# Tuning a minibinder against an antitoxin Panacea domain

The target is an antitoxin SocA-like Panacea domain-containing protein from Pseudomonadota.

Target sequence: MRISNLKMQEITFSPSKALESLLYLASKLQDPDIHTLLKLRYFADKAHLSRYGFLASGDKYFAMQFGPVASNTYNIIRAARGEKNDWIHPAFIEAVNGNLEISKDNHKVKALRKPNTELLSKADMECLDEAISEFGSMSFPERTAISHDAAWMTASEAAANDGVDAGHMSVTSIAKTLSNREEILELLQN

Starting binder: MKKTYTDEEIEKQLKKFVKEMEKAIKNKKSVISIMLDAKKFAQTTEQDEDQIIKYIRSLIQEVLRR

Here is the predicted structure of the unmutated complex.
Amino acid sequence: MRISNLKMQEITFSPSKALESLLYLASKLQDPDIHTLLKLRYFADKAHLSRYGFLASGDKYFAMQFGPVASNTYNIIRAARGEKNDWIHPAFIEAVNGNLEISKDNHKVKALRKPNTELLSKADMECLDEAISEFGSMSFPERTAISHDAAWMTASEAAANDGVDAGHMSVTSIAKTLSNREEILELLQN
Amino acid sequence: MKKTYTDEEIEKQLKKFVKEMEKAIKNKKSVISIMLDAKKFAQTTEQDEDQIIKYIRSLIQEVLRR
Repeated sequence: MRISNLKMQEITFSPSKALESLLYLASKLQDPDIHTLLKLRYFADKAHLSRYGFLASGDKYFAMQFGPVASNTYNIIRAARGEKNDWIHPAFIEAVNGNLEISKDNHKVKALRKPNTELLSKADMECLDEAISEFGSMSFPERTAISHDAAWMTASEAAANDGVDAGHMSVTSIAKTLSNREEILELLQN
Repeated sequence: MKKTYTDEEIEKQLKKFVKEMEKAIKNKKSVISIMLDAKKFAQTTEQDEDQIIKYIRSLIQEVLRR
């Protein structure tokens, strides 16, 4: 049967695409901080999940004090700031530092070049633009409050009960926060 | 109800889903209803449902990449 011969590809996290998404966001915002970039990544991923059925970033989300965090994207930022990292190749960290300037004092992020939009899907850029338009000018407390959605609350309560610092936010839990959650959940179940 | 489809019939239906998805993406529309229709099609065939669904996901990812 021809279907058994079909090739399949999974959406997985890509450090190169994550870097370009950070450049994309930072280039379109005035003096953004790390919090703003990470929350906008989350909101864009929610829109992408709602419209296209999966997270554009392929990242794992954790419920942190000030909202959901795309953990692998955040680890790239932390490594670029000089925090110890055993998971990211040093040559990639050096490349990130050549393309992003990240202030330790006030957590500001500056794009040192234009993003290579050929590495970003058109759909992801549309979701990022929508997130910038809707949430990009909000204050820190406003974005934090909106990001404390039901998925964040569920993961935070589980983390507190288990005595860990941050709870994992599953795609299913994030999907439950969407206005079309019934359709998305049906699509995700076997 | 499960049905036996020829490979040509399956290929034609999958191409139809892909074209519908391409149109929806071009018009900045959701593809979720089309993906659910594709899942229902997979469930009505005697073919491997998981394989059809994974194929459809890979096609939408490919279209979105463009």

All structures and binding effects here are predicted by computation, not measured in a lab.

1. Would the binder mutation I10F count as affinity-maturing? Result: No, predicted affinity drops sharply. In the starting design, our first baseline, I10 in helix 1 rests against target I3. With phenylalanine there, the model cannot place the binder reliably. The larger ring may fit poorly, but there are no dependable new contacts to check that against.

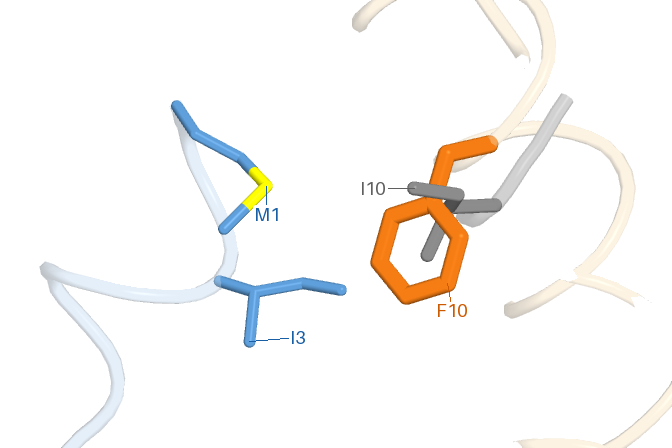
I10F overlaid on the baseline pose near target M1 and I3, with the old side chain gray, the new one orange and target residues blue. In every panel, a dashed line is a polar contact in that particular model; only those that persist from model to model count as bonds in the text.

2. Where does the variant with I10L and L36K land relative to the baseline? Result: Far below it in predicted binding. Besides altering the side chain that meets target I3, it replaces L36 in helix 2, which lies against target E183, E186 and L187. Lysine might look like a good partner for those glutamates, yet no convincing complex forms. Either mutation could be responsible.

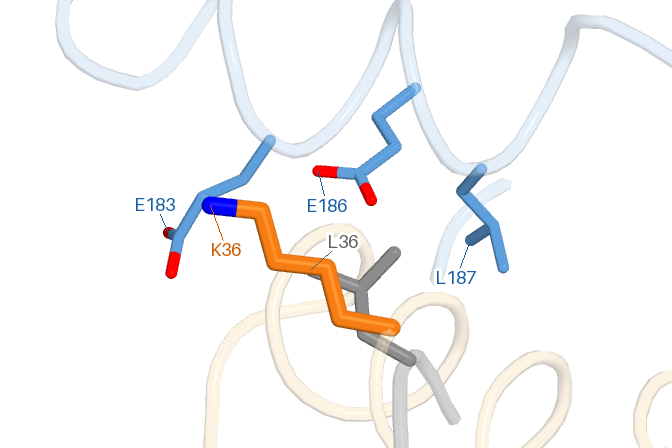
L36K overlaid on the baseline pose, with target E183, E186 and L187.

3. Do K15N, D50K and Q61I together damage the interface? Result: No, they likely benefit binding. Q61 in helix 3 touches target I11 and F54, and I61 keeps both while adding Q9 and E10. A hydrophobic side chain plausibly suits this greasy patch better than an amide. Positions 15 and 50 have no stable hold on the target before or after, while binder E11, I25 and S58 pick up target M1, Y52 and M8, respectively. Q61I is the tempting explanation, but it is not tested alone. All three mutations enter the baseline.

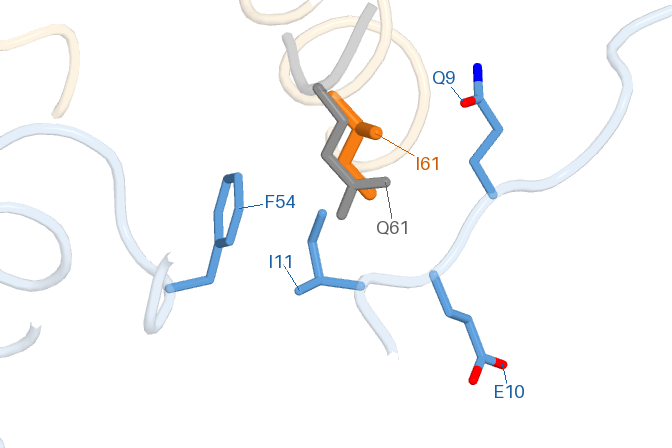
Q61I with target Q9, E10, I11 and F54.

4. Verdict on V18I? Result: Neutral for predicted binding. Neither valine nor the slightly larger isoleucine makes lasting contact with the target from this spot in helix 1. Binder L64 gains a contact with target A123, to no clear benefit, and the baseline keeps V18.

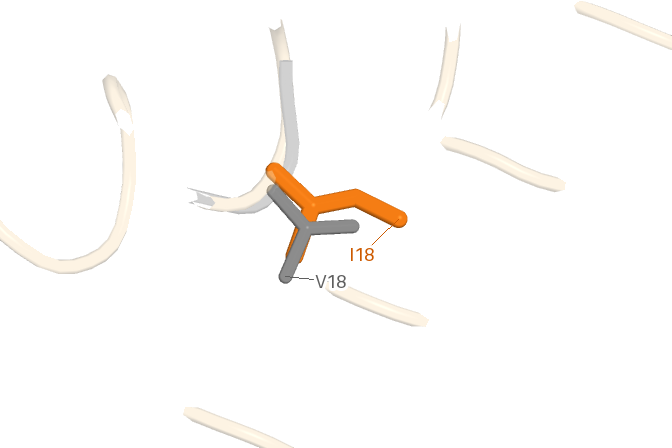
V18I, with no target residue near enough to draw.

5. Would E11F plus I32L be considered affinity-maturing? Result: No, the pair erodes predicted affinity. Binder E11 touches target M1 and hydrogen-bonds to its backbone. F11 cannot make that bond and leans on target I3, which binder I10 now leaves. In helix 2, I32 nestles among target S50, R51, Y52, E183 and I184, whereas L32 gives up S50 and Y52 and reaches L187. Binder K39 also loses its hydrogen bond to target Q189. Leucine's different branching may matter, though the two mutations cannot be separated.

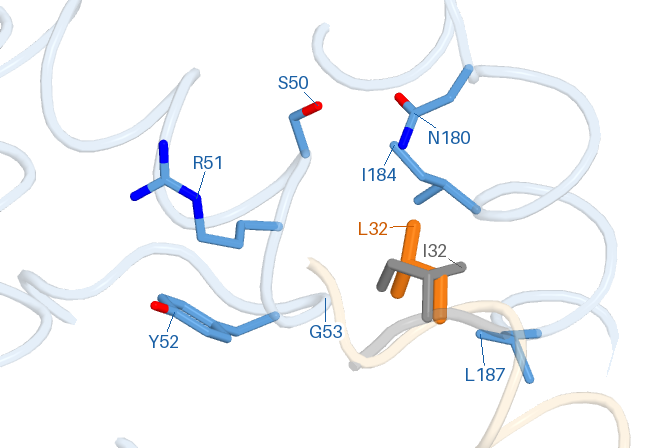
I32L among target S50, R51, Y52, G53, N180, I184 and L187.

6. Where does V63S land relative to the baseline? Result: Far below it, as modelled. V63 in helix 3 has no consistent target contact, yet serine there leaves the binder without a reliable docked position. The contacts don't explain this. Perhaps the hydrophobic valine supports the binder's own fold.

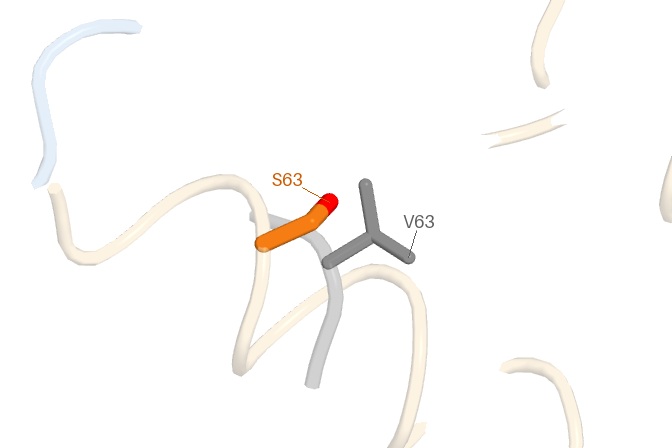
V63S, with no target residue within drawing range.

7. Does combining I10M, I32V and L64F harm the interface? Result: Yes, binding likely suffers badly. M10 lets go of target I3, and the shorter V32 retains only target E183 from isoleucine's pocket. At the end of helix 3, F64 keeps leucine's contacts with target Y52 and F54 and adds A123. The binder shifts, parting its K28 from target E126 and breaking the hydrogen bond from its S30 to the target R51 backbone. An underfilled pocket at position 32 is one possible cause.

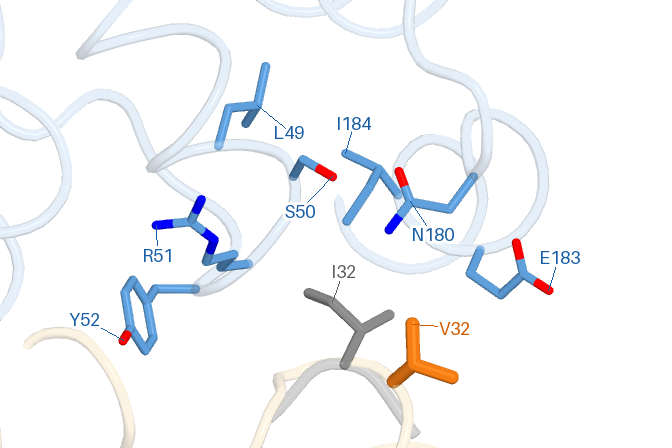
I32V with target L49, S50, R51, Y52, N180, E183 and I184.

8. Verdict on I32A, K39N and I61S together? Result: Strongly detrimental to predicted binding. Like valine, A32 holds on to only target E183. K39 in helix 2 has a salt bridge with target E186 and hydrogen bonds to the backbones of E186 and Q189, all of which N39 loses, touching target L6 instead. S61 loses isoleucine's grip on the patch around target I11 and F54, and the binder moves. Shortening all these side chains probably removes too many anchors at once.

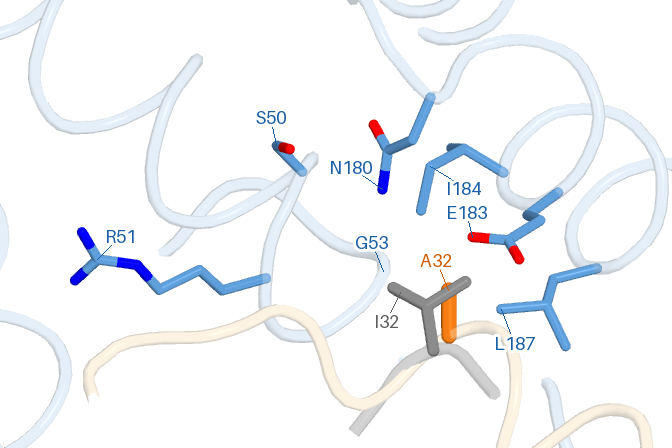
I32A with target S50, R51, G53, N180, E183, I184 and L187.

9. Would M35L with L59A count as an affinity-maturing change? Result: Yes, predicted affinity improves. In helix 2, L35 sits against target L187 just as methionine does. Position 59 in helix 3 stays off the target either way, and binder E11 loses its contact with target M1. The contacts offer no clear reason for the gain, though the less flexible leucine or the helix-friendly alanine might help. Both mutations join the baseline.

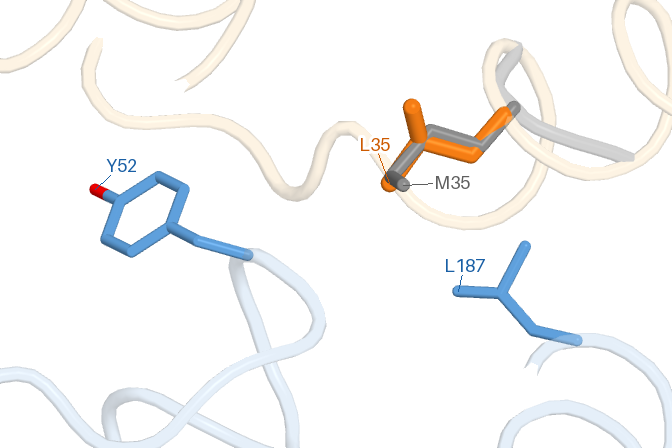
M35L beside target Y52 and L187.

10. Where does the variant carrying K39T, Y55E and R65W land? Result: Below the baseline in predicted binding. T39 trades lysine's hydrogen bonds to the target E186 and Q189 backbones for contact with N190. In helix 3, Y55 rests on target L6, while E55 only grazes target I3. W65 removes a positive charge near target K17 and spreads across target E10, L119, L120 and S121. That looks attractive, but any benefit seems outweighed by losses elsewhere.

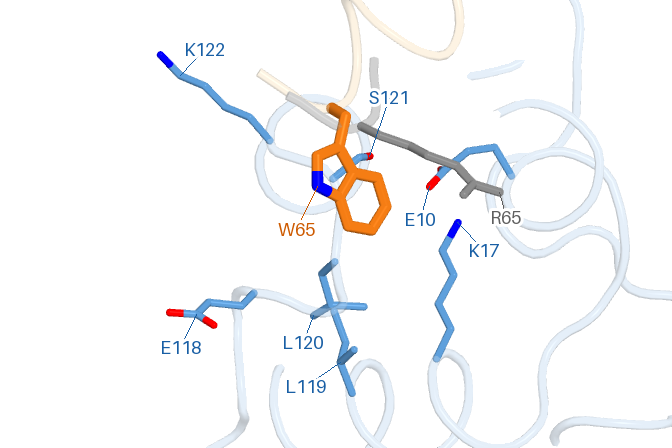
R65W with target E10, K17 and the stretch from E118 to K122.

11. Do D7N and L14I damage the interface? Result: No, binding likely holds about level. Both lie in helix 1, where D7 touches target M1 and L14 just brushes target I3. Neither replacement keeps a steady contact. Meanwhile binder E11 finds target I3, and binder N15 hydrogen-bonds to the target M1 backbone, so the target's N-terminal end may simply be swapping partners. The baseline is unchanged.

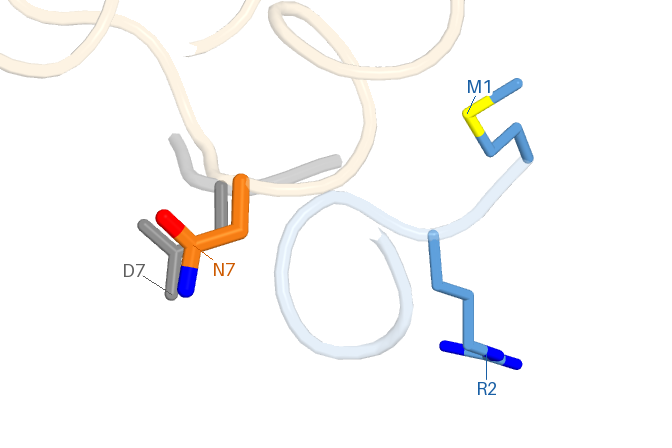
D7N near target M1 and R2.

12. Verdict on I10F, K39H and K40R together? Result: Detrimental, by prediction. Binder I10 touches target M1 in this baseline, while F10 only skims target I3. H39 gives up the hydrogen bonds to the target E186 and Q189 backbones, instead touching L187 and hydrogen-bonding to N190. R40 forms a salt bridge with target E186, where K40 has no steady contact. The new bridge does not rescue the combination, and I10F's earlier showing means the histidine need not be the culprit.

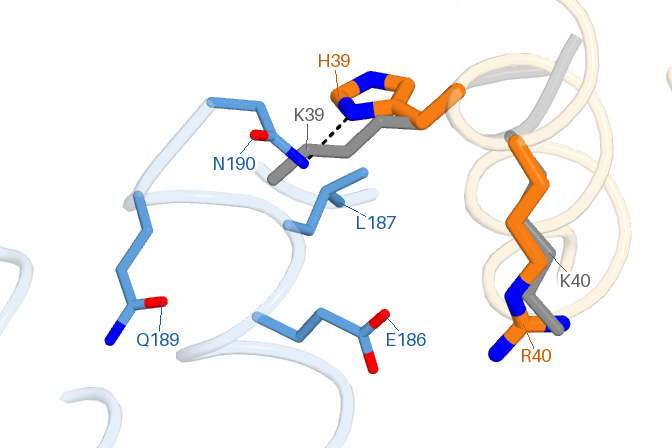
K39H and K40R with target E186, L187, Q189 and N190.

13. Would L36E plus E62M be considered affinity-maturing? Result: No, predicted affinity falls steeply. E36 abandons leucine's packing against target E183, E186 and L187 and puts a negative charge beside E186. In helix 3, M62 settles against target Q9, which E62 hardly reaches. Binder K39 loses its bond to target Q189, and binder L64 leaves target F54. Repulsion may contribute, but the variant containing L36K also does badly, so lost hydrophobic packing is the simpler suspect. Neither charge is tested alone.

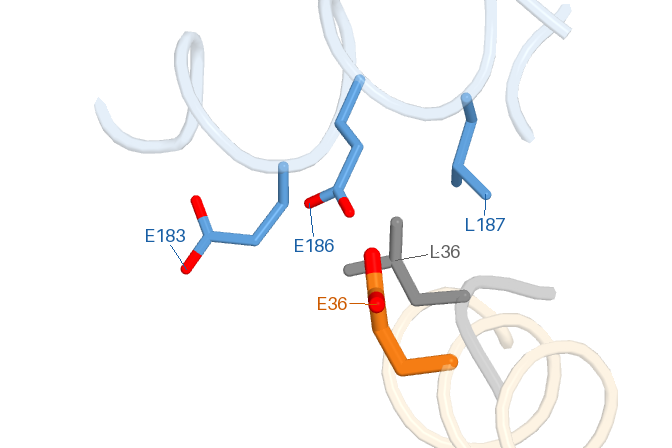
L36E facing target E183, E186 and L187.

14. Where does K28A land relative to the baseline? Result: Far below it in predicted binding. K28, in the loop between helices 1 and 2, lies against target E126. With alanine, no trustworthy complex emerges. Lysine's reach and positive charge plausibly suit this acidic neighbor, although the modelled contact is packing and not a salt bridge.

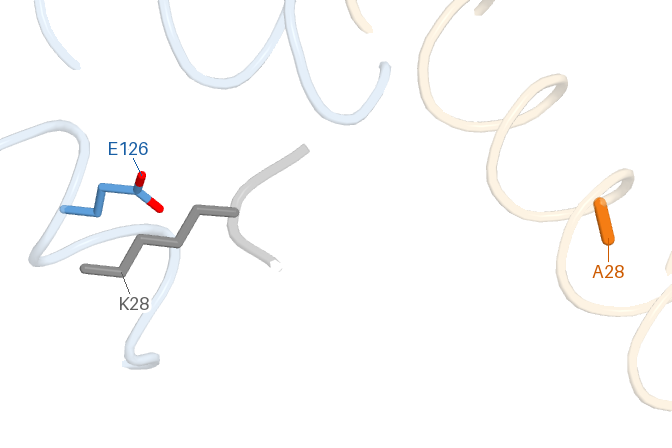
K28A overlaid on the baseline pose beside target E126.

15. Does K28Y damage the interface? Result: Yes, binding likely suffers severely. Tyrosine offers plenty of bulk in place of the lysine that meets target E126, yet the binder again cannot be placed with confidence. Size alone seems insufficient, which points to lysine's charge, its flexibility or a role in shaping the loop.

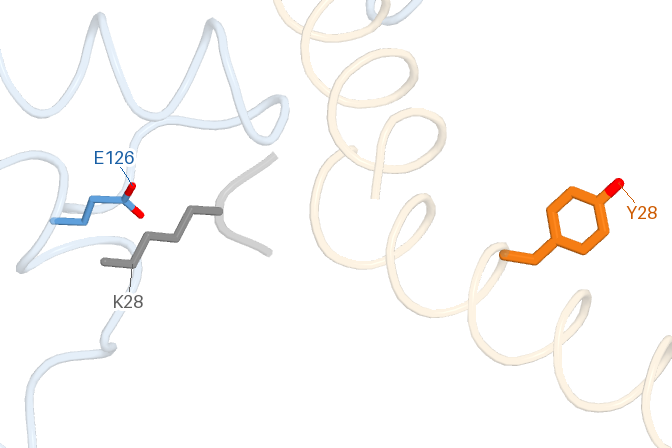
K28Y overlaid on the baseline pose beside target E126.

16. Verdict on Y55Q? Result: Beneficial for predicted binding. Tyrosine rests on target L6, whereas glutamine meets target I3 and M8. Helix 1 makes new connections too: binder E11 touches target I3 and hydrogen-bonds to S4, and binder N15 bonds to the target I3 backbone. Binder D7, I25 and K54 lose contacts with target M1, Y52 and M8, respectively. A slimmer, neutral side chain may let the target's N-terminal segment settle more snugly. The similarly sized but charged E55 appears only in a weaker variant with other mutations. Y55Q enters the baseline.

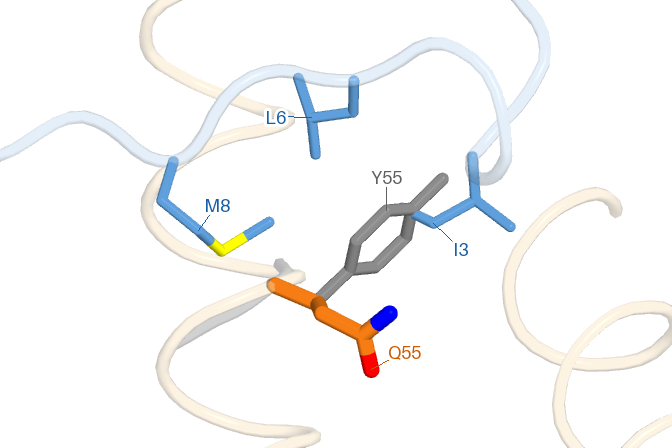
Y55Q with target I3, L6 and M8.

17. Would V18I be affinity-maturing on this baseline? Result: No, predicted affinity stays about flat. Binder V18 now touches target M1, and isoleucine keeps that contact while adding I3. However, binder E11 loses its hydrogen bond to target S4. The gain and loss may cancel, and V18 stays.

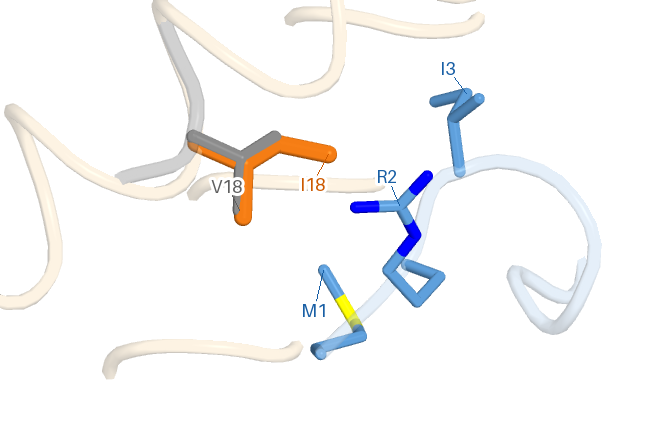
V18I with target M1, R2 and I3.

The best design carries K15N, M35L, D50K, Y55Q, L59A and Q61I. It has a confidently modelled interface and is predicted to bind far better than the starting design.

Final binder: MKKTYTDEEIEKQLNKFVKEMEKAIKNKKSVISILLDAKKFAQTTEQDEKQIIKQIRSAIIEVLRR

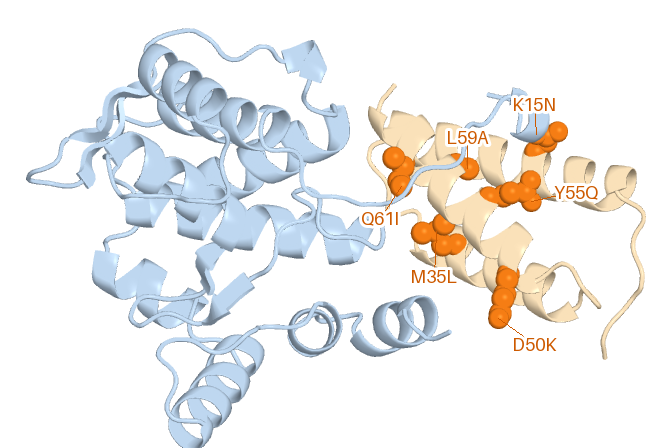
The final complex, with the target pale blue, the binder pale orange and side chains that differ from the start as orange spheres.

So what does this target want? The predictions favor a hydrophobic face on binder helix 2, with I32 between target Y52 and I184, and L35 and L36 against target L187. Polar anchors flank it: binder K28 beside target E126, S30 and V31 hydrogen-bonding to the target R51 backbone, and K39 reaching the target backbone at E186, L187 and Q189.

On helix 3, they favor hydrophobic I60, I61 and L64 around target F54, with neutral Q55 against target I3 and M8. Binder S58 and E62 hydrogen-bond to target Q9, while E11, N15 and E22 in helix 1 supply hydrogen bonds to the target's N-terminal end.

The clearest predicted changes to avoid are alanine or tyrosine at binder position 28, phenylalanine at 10 and serine at 63, even though V63 makes no steady target contact. The predictions also lean against shrinking or reshaping I32, putting either charge at 36, replacing K39 or putting serine at 61, though that evidence comes only from combined mutations.